Designing an antibody Fv against a plasmid maintenance system killer protein

The target, a plasmid maintenance system killer protein from Actinomycetes: MEAGMLLIYDNEGLRRLAVDAAFRPIEWEPDLVRSYRQKLQSLFAARDREDLRQVASLDLRAENGRDGTRCSIRLVNGSRLLLTFDDSKTDQVTVVAIVGSSMREAAS

The starting Fv: VH: EVQLVQSGAEVKKPGSSVKVSCKASGYTFKYPYMHWVRQAPGQGLEWIGEILPGSGKTNYNQKFKDRATLTVDKSTSTAYMELSSLRSEDTAVYYCARGPGGSGIVRGIGIWGQGTLVTVSS VL: DIQMTQSPSSVSASVGDRVTITCKASQGISEQLAWYQQKPGKSPKLLIYAYGYRASGVPSRFSDSGSGTDFTLTISSLQPEDFATYFCQQEYGTPYTFGGGTKVEIK

Predicted complex (target, then binder):
């Protein structure tokens, strides 16, 4: 039995990126894929939300205004990973979506 | 700075075709979907379709599927929308717009071209 | 196709007023709804995107609420630059349909 959190995915693409290292979709920027996979390692290693809150690089934020169970963590280039926690299952987190709060600027 | 610059206004006769260009700069062109949206005078917005520049994959609004063609030229970072068999009700401003890329990315359309007026009249 | 029914079609308001605009989807859209502002002769400007995220640089007086099929955009204290037309858009399924728009006018 793993000591870390169980991840549930609301999107098949996000799940496949998480579990299939050979999956290399061309529509995803490589640095975003790498950032997503790195942050998932932190989720897998944590026991609960309190562990995640103590990891400064994750920048766990509550996402008020919609409901109190939704949070986010930092990804590259101002993107964030949207998460939902269930208070009745403290070792489980749902991976909802990647939220892009700013448009990436390319150096051409 | 990220920019989408569209070709100039066009006046067309019914039955003809129009091809609108959208030149992208300031970002890596191949990853985000490019969307096309139109707006008839005094009317709302209508989604035409999207193209993924890196692969050429397209998704069309079924309303336009038989008449619209979305393409890209990766070497010039330019997207194109061609609409054939034009009618007067196709008179509208046509926008290209950049959305987020990838499955599972929230797709809010945050960068828009300036619009291209296409007027169809006999 | 998912229909987006937006109301009201127009509203007359004064600077400082609270303005609310509603958008109803013909089926559940999993909070994948965006709000846009458009001024005459200009391209639409993204205000709020899916899951209630405010776009970068958009003032905090713009907020949304709702879930399932019913969503509301609120402007808490209308400013002179907020007189414009507002559109919702669902991003849940293609074609990505828009609401009919709400014109916010000076009273």
């Amino acid at each position: 039995m793993e000591a870390g959190m169980l991840l549930i995915y609301d999107n098949e693409g996000l799940r496949r990126l998480a579990v299939d290292a050979a999956f290399r979709p061309i529509e995803w920027e490589p640095d975003l894929v790498r950032s997503y996979r790195q942050k998932l390692q932190s989720l897998f290693a944590a026991r609960d939300r309190e562990d995640l809150r103590q990891v400064a690089s994750l920048d766990l934020r509550a996402e008020n205004g919609r409901d109190g169970t939704r949070c986010s963590i930092r990804l590259v280039n101002g993107s964030r990973l949207l998460l939902t926690f269930d208070d009745s299952k403290t070792d489980q987190v749902t991976v909802v979506a990647i939220v892009g709060s700013s448009m990436r600027e390319a150096a051409s | 700075e990220v920019q989408l610059v569209q070709s100039g206004a066009e006046v067309k006769k019914p039955g003809s075709s129009v091809k609108v260009s959208c030149k992208a700069s300031g970002y890596t062109f191949k990853y985000p979907y490019m969307h096309w949206v139109r707006q008839a005078p005094g009317q709302g917005l209508e989604w035409i379709g999207e193209i993924l520049p890196g692969s050429g994959k397209t998704n069309y609004n079924q309303k336009f599927k038989d008449r619209a063609t979305l393409t890209v030229d990766k070497s010039t970072s330019t997207a194109y929308m061609e609409l054939s068999s034009l009618r007067s009700e196709d008179t509208a401003v046509y926008y290209c717009a950049r959305g987020p890329g990838g499955s599972g990315i929230v797709r809010g359309i945050g960068i828009w071209g300036q619009g291209t007026l296409v007027t169809v009249s006999s | 196709d998912i229909q987006m029914t937006q109301s009201p079609s127009s509203v007359s308001a004064s600077v400082g007023d609270r303005v609310t605009i509603t958008c109803k989807a013909s089926q559940g859209i999993s909070e994948q709804l965006a709000w846009y502002q458009q001024k005459p002769g200009k391209s639409p400007k993204l205000l709020i995107y899916a899951y209630g995220y405010r776009a970068s640089g958009v003032p905090s007086r713009f907020s949304d609420s709702g879930s399932g099929t019913d969503f509301t955009l609120t402007i808490s204290s209308l400013q002179p630059e907020d007189f414009a037309t507002y559109f919702c858009q669902q991003e849940y399924g293609t074609p990505y349909t828009f609401g009919g728009g709400t014109k916010v006018e000076i009273k």

Binder residues are labelled heavy or light, and all others belong to the target. Numbering runs sequentially along each chain rather than following an antibody scheme.

The site centres on the target's Val96 to Val99 strand. In CDR-H3, heavy Gly104 and heavy Val106 pair backbone to backbone with Ile98, while heavy Ile105 lies against Trp28, Leu32 and Ile98. CDR-H1 and CDR-H2 cover the stretch from Ile26 to Pro30. The light chain meets Leu82, Val96 and Val99, along with the charged Glu63, Arg66 and Arg70.

Every structure and outcome here comes from computation, and none from a lab measurement. Each mutant is compared with the parent, meaning the best design so far.

1. Versus the parent, heavy Y31I is predicted to bind about equally well. The CDR-H1 tyrosine spans Ile26 through Pro30, whereas isoleucine reaches only Glu27 and Glu29. A smaller hydrophobic side chain seems adequate here, but it offers no advantage and the tyrosine stays.

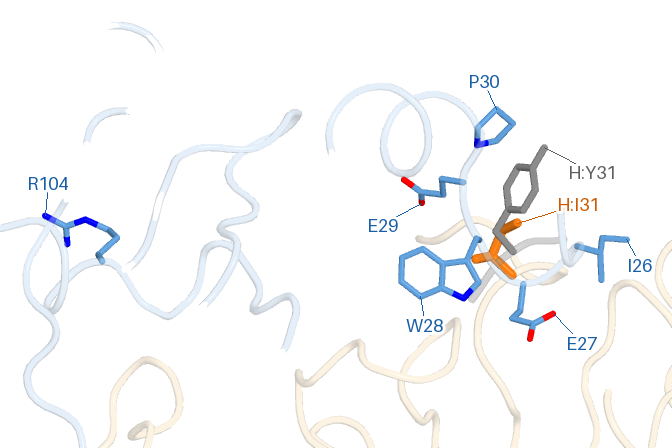
Heavy Y31I beside Ile26 to Pro30, with the old side chain gray, the new one orange and target residues blue. Each close-up shows one of several predicted models, with close polar atoms joined by dashes; the discussion ignores those that don't recur across predictions.

2. If heavy G26K, Y27R and T28V are introduced, binding is expected to weaken. None of these CDR-H1 positions holds a steady target contact before or after. The pose shifts and heavy Tyr33 meets Glu27, so the cost may be indirect, perhaps through loop shape.

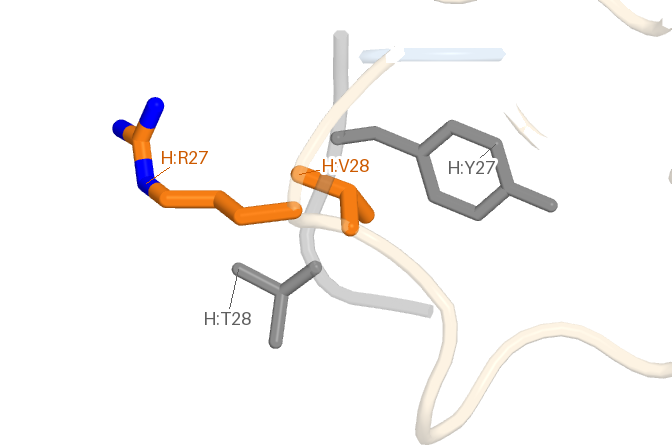
Heavy Y27R and T28V, with the old binder laid onto the new pose and no target residue near enough to draw.

3. The predicted outcome of light Y53K is a strongly destabilized complex. This CDR-L2 tyrosine hydrogen-bonds to Glu63 and rests against Glu63, Leu82 and Val99. Lysine could in principle pair with the glutamate, but probably covers the hydrophobic residues poorly. The mutant has no reliable pose to check that against.

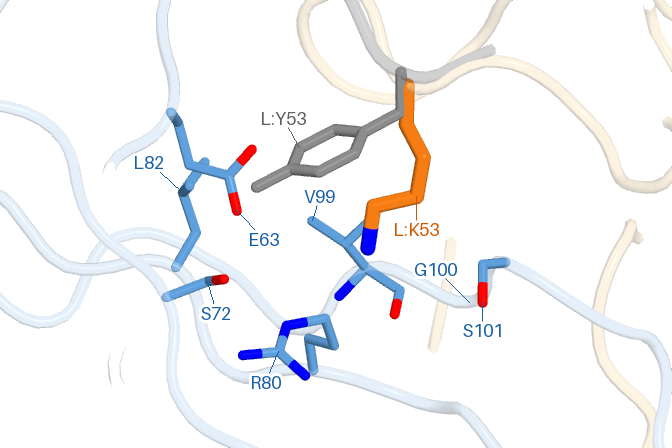
Light Y53K laid onto the parent's pose, near Glu63, Leu82 and Val99.

4. The binder is altered by heavy T28W, Y31W and R98M, and its modelled grip loosens. In the parent, heavy Thr28 has no steady contact, heavy Tyr31 covers Ile26 to Pro30, and heavy Arg98 hydrogen-bonds to the Arg104 backbone. The mutant cannot be placed confidently, and no single swap can be blamed.

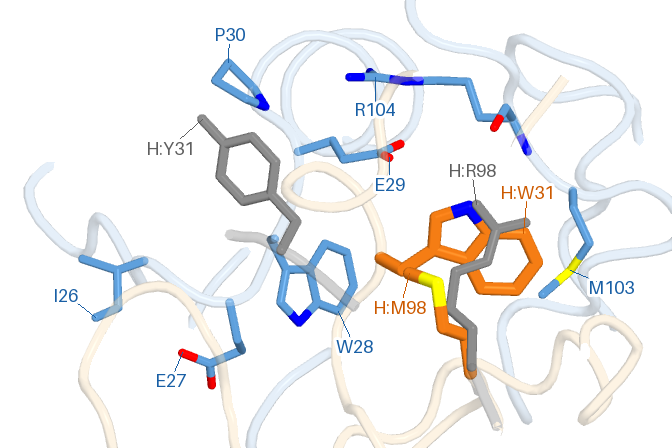
Heavy Y31W and R98M laid onto the parent's pose, with Ile26 to Pro30, Met103 and Arg104.

5. Versus the parent, heavy G54V and I105W with light E91S is predicted to bind better. Heavy Val54 gives CDR-H2 a new contact with Ile26. Heavy Trp105 keeps Leu32 and Ile98 and trades Trp28 for Gly100, while light position 91 has no steady contact either way. The pose shifts, bringing heavy Val106 and light Tyr49 onto Met103 and taking heavy Tyr31 off Pro30. Added hydrophobic packing plausibly helps, though the swaps are not separated. All three carry forward.

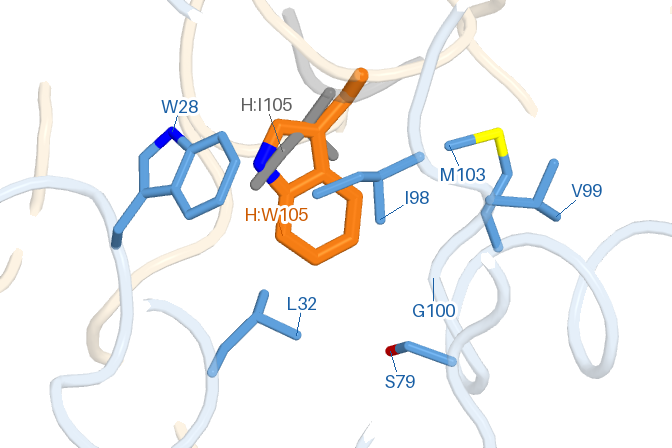
Heavy I105W among Trp28, Leu32, Ile98 and Gly100.

6. With heavy S103R, light Y53F and light Y96F introduced, predicted binding weakens. Heavy Ser103 has a backbone hydrogen bond to Asn11, whereas the arginine only grazes Asn77. Light Phe53 settles onto Leu82, Val99 and Met103, where this parent's tyrosine merely brushes Glu63 and Asn64. Light position 96 remains without steady contact. In the shifted pose, heavy Trp105 loses Gly100 and heavy Val106 loses Met103, so CDR-H3 losses may outweigh the new packing.

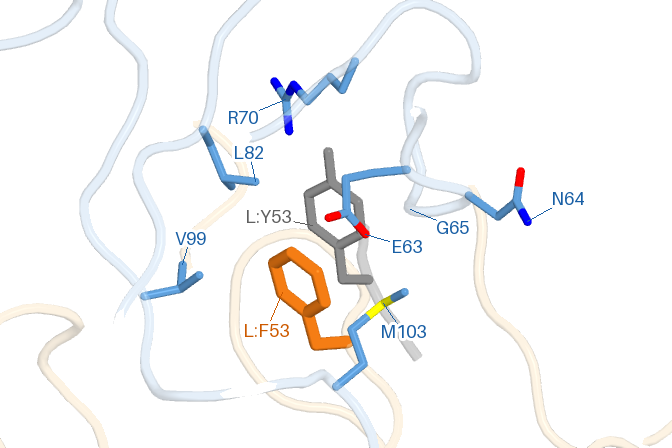
Light Y53F near Glu63, Leu82, Val99 and Met103.

7. Heavy S103R alone destabilizes the modelled complex. The Asn11 bond again disappears, and the arginine hardly reaches Trp28. As the pose moves, heavy Val106 and light Tyr49 let go of Met103. In this parent, the long side chain apparently disturbs contacts without finding a partner.

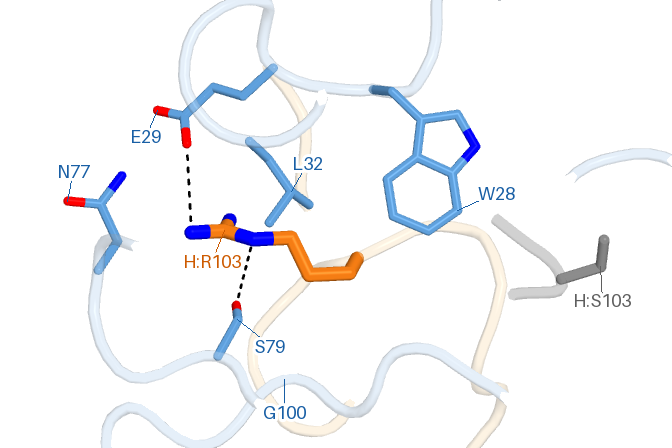
Heavy S103R near Trp28, Glu29 and Asn77, with the old binder laid onto the new pose.

8. The swap heavy Y33F leaves the predicted grip about as it was. Either ring only skims Glu27, suggesting that this CDR-H1 hydroxyl matters little. Light Tyr49 loses its hydrogen bond to the Met103 backbone at no evident cost. The parent is retained.

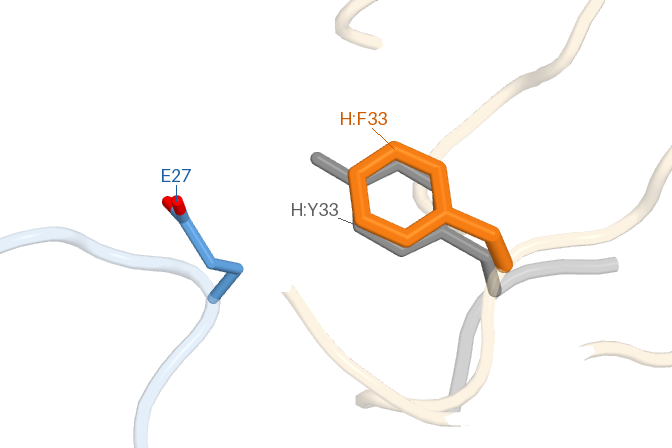
Heavy Y33F beside Glu27.

9. Compared with the parent, heavy Y31N is predicted to bind far worse. Packing across Glu27, Trp28 and Glu29 gives way to a hydrogen bond with Glu29, and light Tyr49 loses its bond to Met103. Since isoleucine is tolerated here in the starting design, the likely need is nonpolar surface, which asparagine largely lacks.

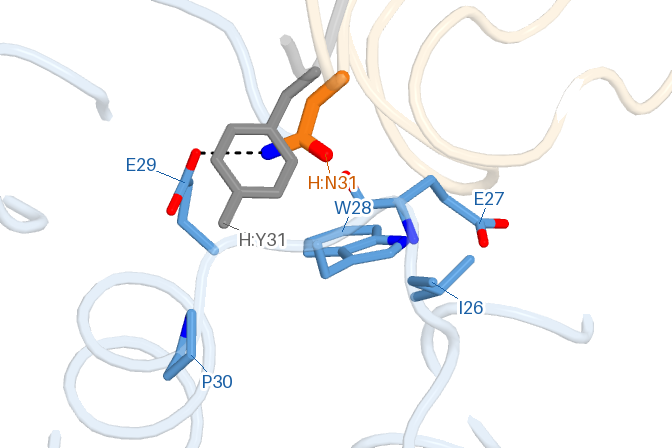
Heavy Y31N against Ile26 to Pro30.

10. If heavy V54Y, R98F and V106I go in, binding is expected to weaken sharply. In the parent, heavy Val54 touches Ile26, heavy Arg98 grazes Ser102, and heavy Val106 pairs with Ile98 while contacting Val99 and Met103. Enlarging either valine might crowd the interface, but without a trustworthy pose the cause stays open.

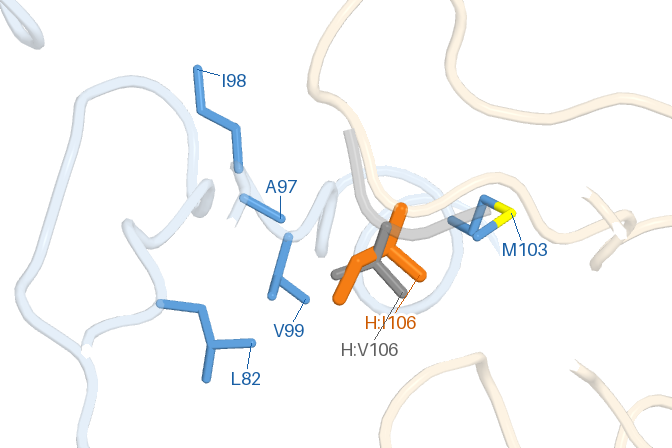
Heavy V106I near Ile98, Val99 and Met103.

11. The computed outcome of heavy V54T, S55T and S103R is a much less stable complex. The swaps affect heavy Val54 and heavy Ser55 beside Ile26, plus the serine bonded to Asn11. No dependable pose emerges. The arginine is already unfavorable alone in this parent, and the threonines' share is unknown.

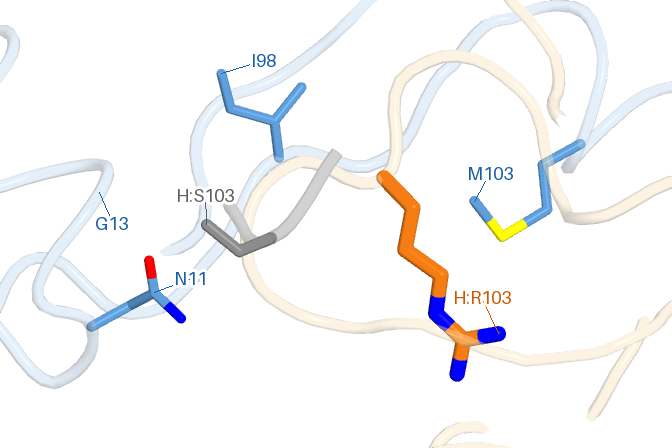
Heavy S103R laid onto the parent's pose, near Asn11, Gly13 and Ile98.

12. The binder is altered by light Y51E, and its predicted grip loosens. The CDR-L2 glutamate keeps the backbone hydrogen bond and packing with Arg70 and adds a salt bridge, but loses Val96. Light Tyr49 gains Val99 and drops its Met103 bond. The charge pair apparently cannot repay the lost aromatic cover.

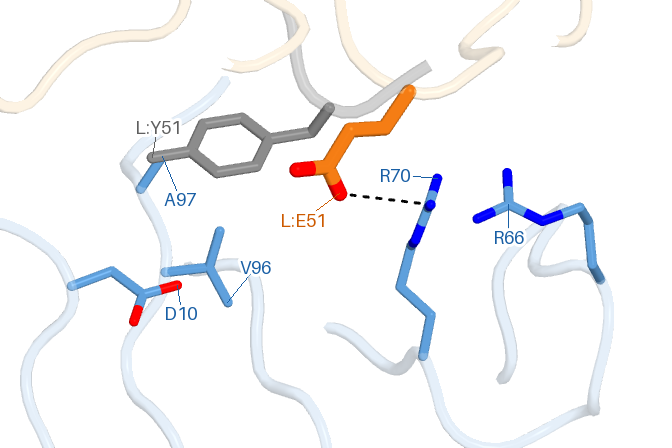
Light Y51E beside Arg70 and Val96.

13. Versus the parent, heavy K30I, P100L and S103R together are predicted to bind better. Heavy position 30 has no steady contact and heavy position 100 only brushes Met103, before and after. In a shifted pose, however, heavy Arg103 lies against Glu27 and Trp28 and forms a salt bridge with Glu27. Heavy Val54 and heavy Ser55 also engage Glu27, and heavy Tyr31 regains Pro30, while some Met103 contacts go. Arginine alone is unfavorable, so its companions matter; perhaps removing the proline lets CDR-H3 rearrange. This becomes the parent.

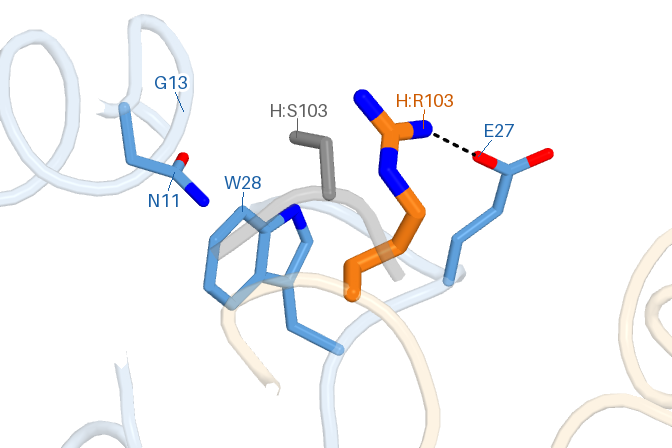
Heavy S103R with Asn11, Gly13, Glu27 and Trp28.

14. If heavy R103N is introduced, predicted binding improves. Asparagine keeps the Trp28 contact and replaces the salt bridge with a hydrogen bond to the Glu27 backbone, although light Tyr53 slips off Val99. A compact amide may suit this spot better than a long, flexible cation. The swap carries forward.

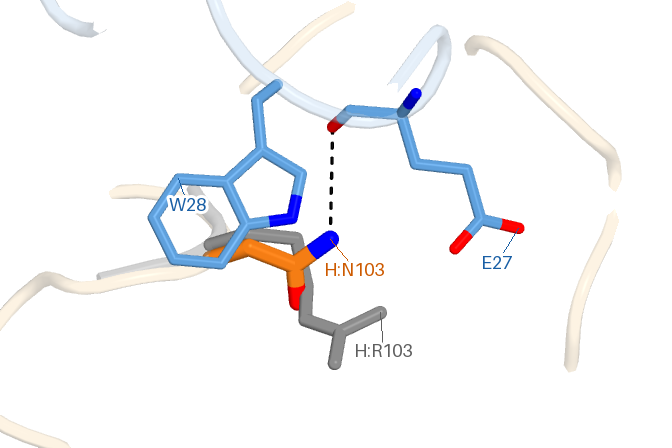
Heavy R103N beside Glu27 and Trp28.

15. Heavy W105V and I111R with light S56D greatly destabilize the modelled complex. Heavy Trp105 spans Leu32, Ser79, Ile98, Val99 and Gly100, of which valine keeps only Ile98. Heavy Arg111 exchanges packing on Glu105 for a bond to its backbone. Light Asp56 still touches Arg104 but loses the serine's hydrogen bond. The missing ring is a likely contributor, though not isolated here.

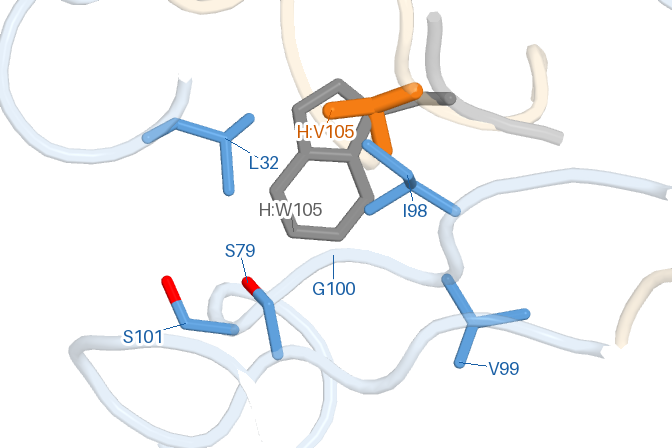
Heavy W105V among Leu32, Ser79 and Ile98 to Ser101.

16. The binder is altered by heavy W105I alone, and its computed grip loosens greatly. The original isoleucine reaches Trp28, Leu32 and Ile98 but leaves Ser79, Val99 and Gly100. Heavy Ser55 also loses Glu27, and gains elsewhere, including heavy Val54 on Ile26, do not compensate. This isolates the tryptophan's value in the current parent.

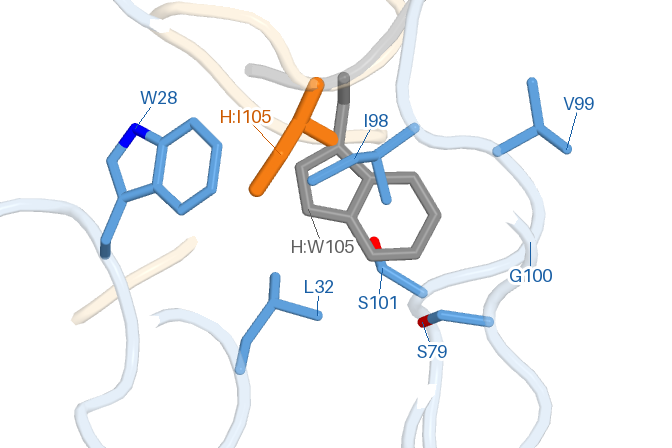
Heavy W105I with Trp28, Leu32, Ser79 and Ile98.

17. Against the parent, heavy L100V is predicted to bind far worse. Valine actually sits more firmly on Met103 than leucine does, and some packing is gained elsewhere, but heavy Tyr31 loses Pro30 and heavy Ser55 loses Glu27. The local contact does not explain the drop. Branching next to the backbone may reshape CDR-H3.

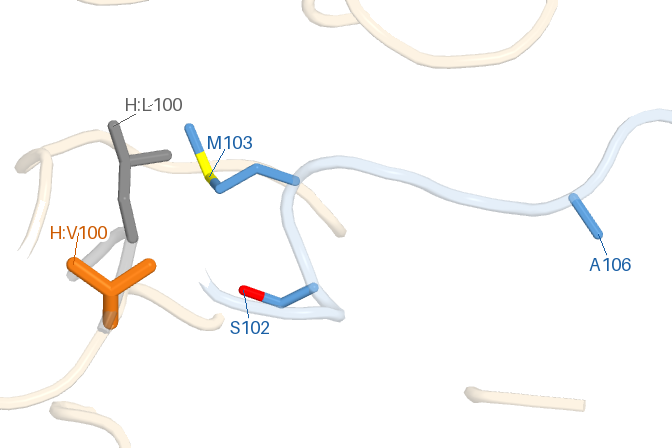
Heavy L100V near Ser102, Met103 and Ala106.

18. If heavy W105M is introduced, binding is expected to weaken greatly. Methionine contacts Trp28, Leu32 and Ile98, just as isoleucine does, and likewise misses Ser79, Val99 and Gly100. A flexible hydrophobic chain seems no substitute for the broad indole ring.

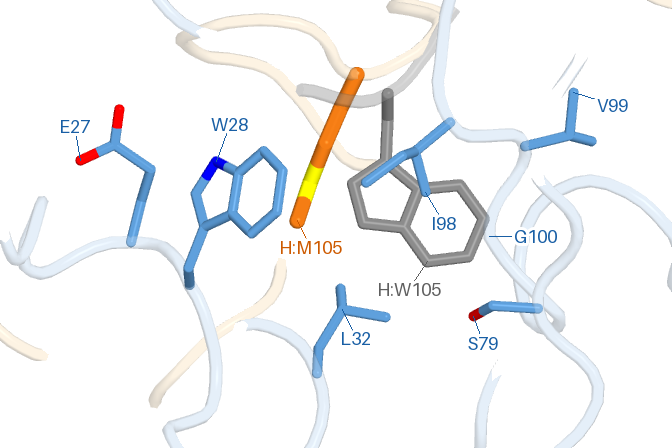
Heavy W105M among Trp28, Leu32, Ser79 and Ile98 to Gly100.

The best design overall is mutant 14, which has a confidently modelled interface and is predicted to bind far better than the start. It carries heavy K30I, G54V, P100L, S103N and I105W, plus light E91S.

Its sequence: VH: EVQLVQSGAEVKKPGSSVKVSCKASGYTFIYPYMHWVRQAPGQGLEWIGEILPVSGKTNYNQKFKDRATLTVDKSTSTAYMELSSLRSEDTAVYYCARGLGGNGWVRGIGIWGQGTLVTVSS VL: DIQMTQSPSSVSASVGDRVTITCKASQGISEQLAWYQQKPGKSPKLLIYAYGYRASGVPSRFSDSGSGTDFTLTISSLQPEDFATYFCQQSYGTPYTFGGGTKVEIK

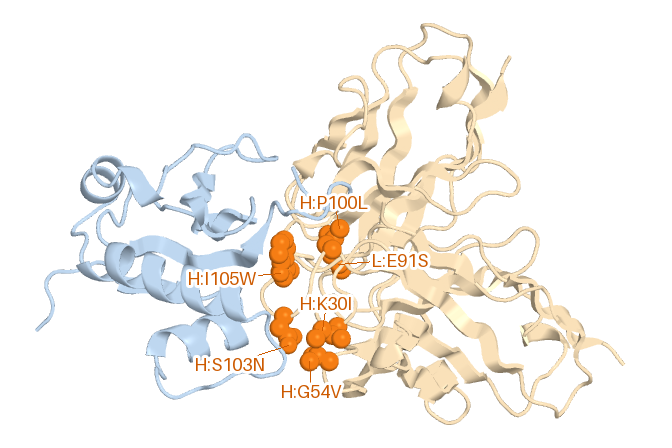
The whole final complex, with the target pale blue, the binder pale orange and side chains that differ from the start as orange spheres.

The predictions favor a CDR-H3 that pairs with the Ile98 backbone through heavy Gly104 and heavy Val106, with heavy Trp105 covering the surface from Leu32 to Gly100. In that loop they prefer leucine to valine at heavy 100, and asparagine to arginine at heavy 103. Around Glu27 they favor a side chain with nonpolar surface at heavy 31, and the best design adds packing from heavy Val54 and a hydrogen bond from heavy Ser55. On the other side, they favor keeping light Tyr51 and light Tyr53 over the patch around Leu82.

The swaps to avoid, by these predictions, are smaller hydrophobics at heavy 105, asparagine at heavy 31, and charged replacements for those light tyrosines, even with an opposite charge nearby. At this site, a new hydrogen bond or salt bridge does not reliably make up for lost aromatic packing.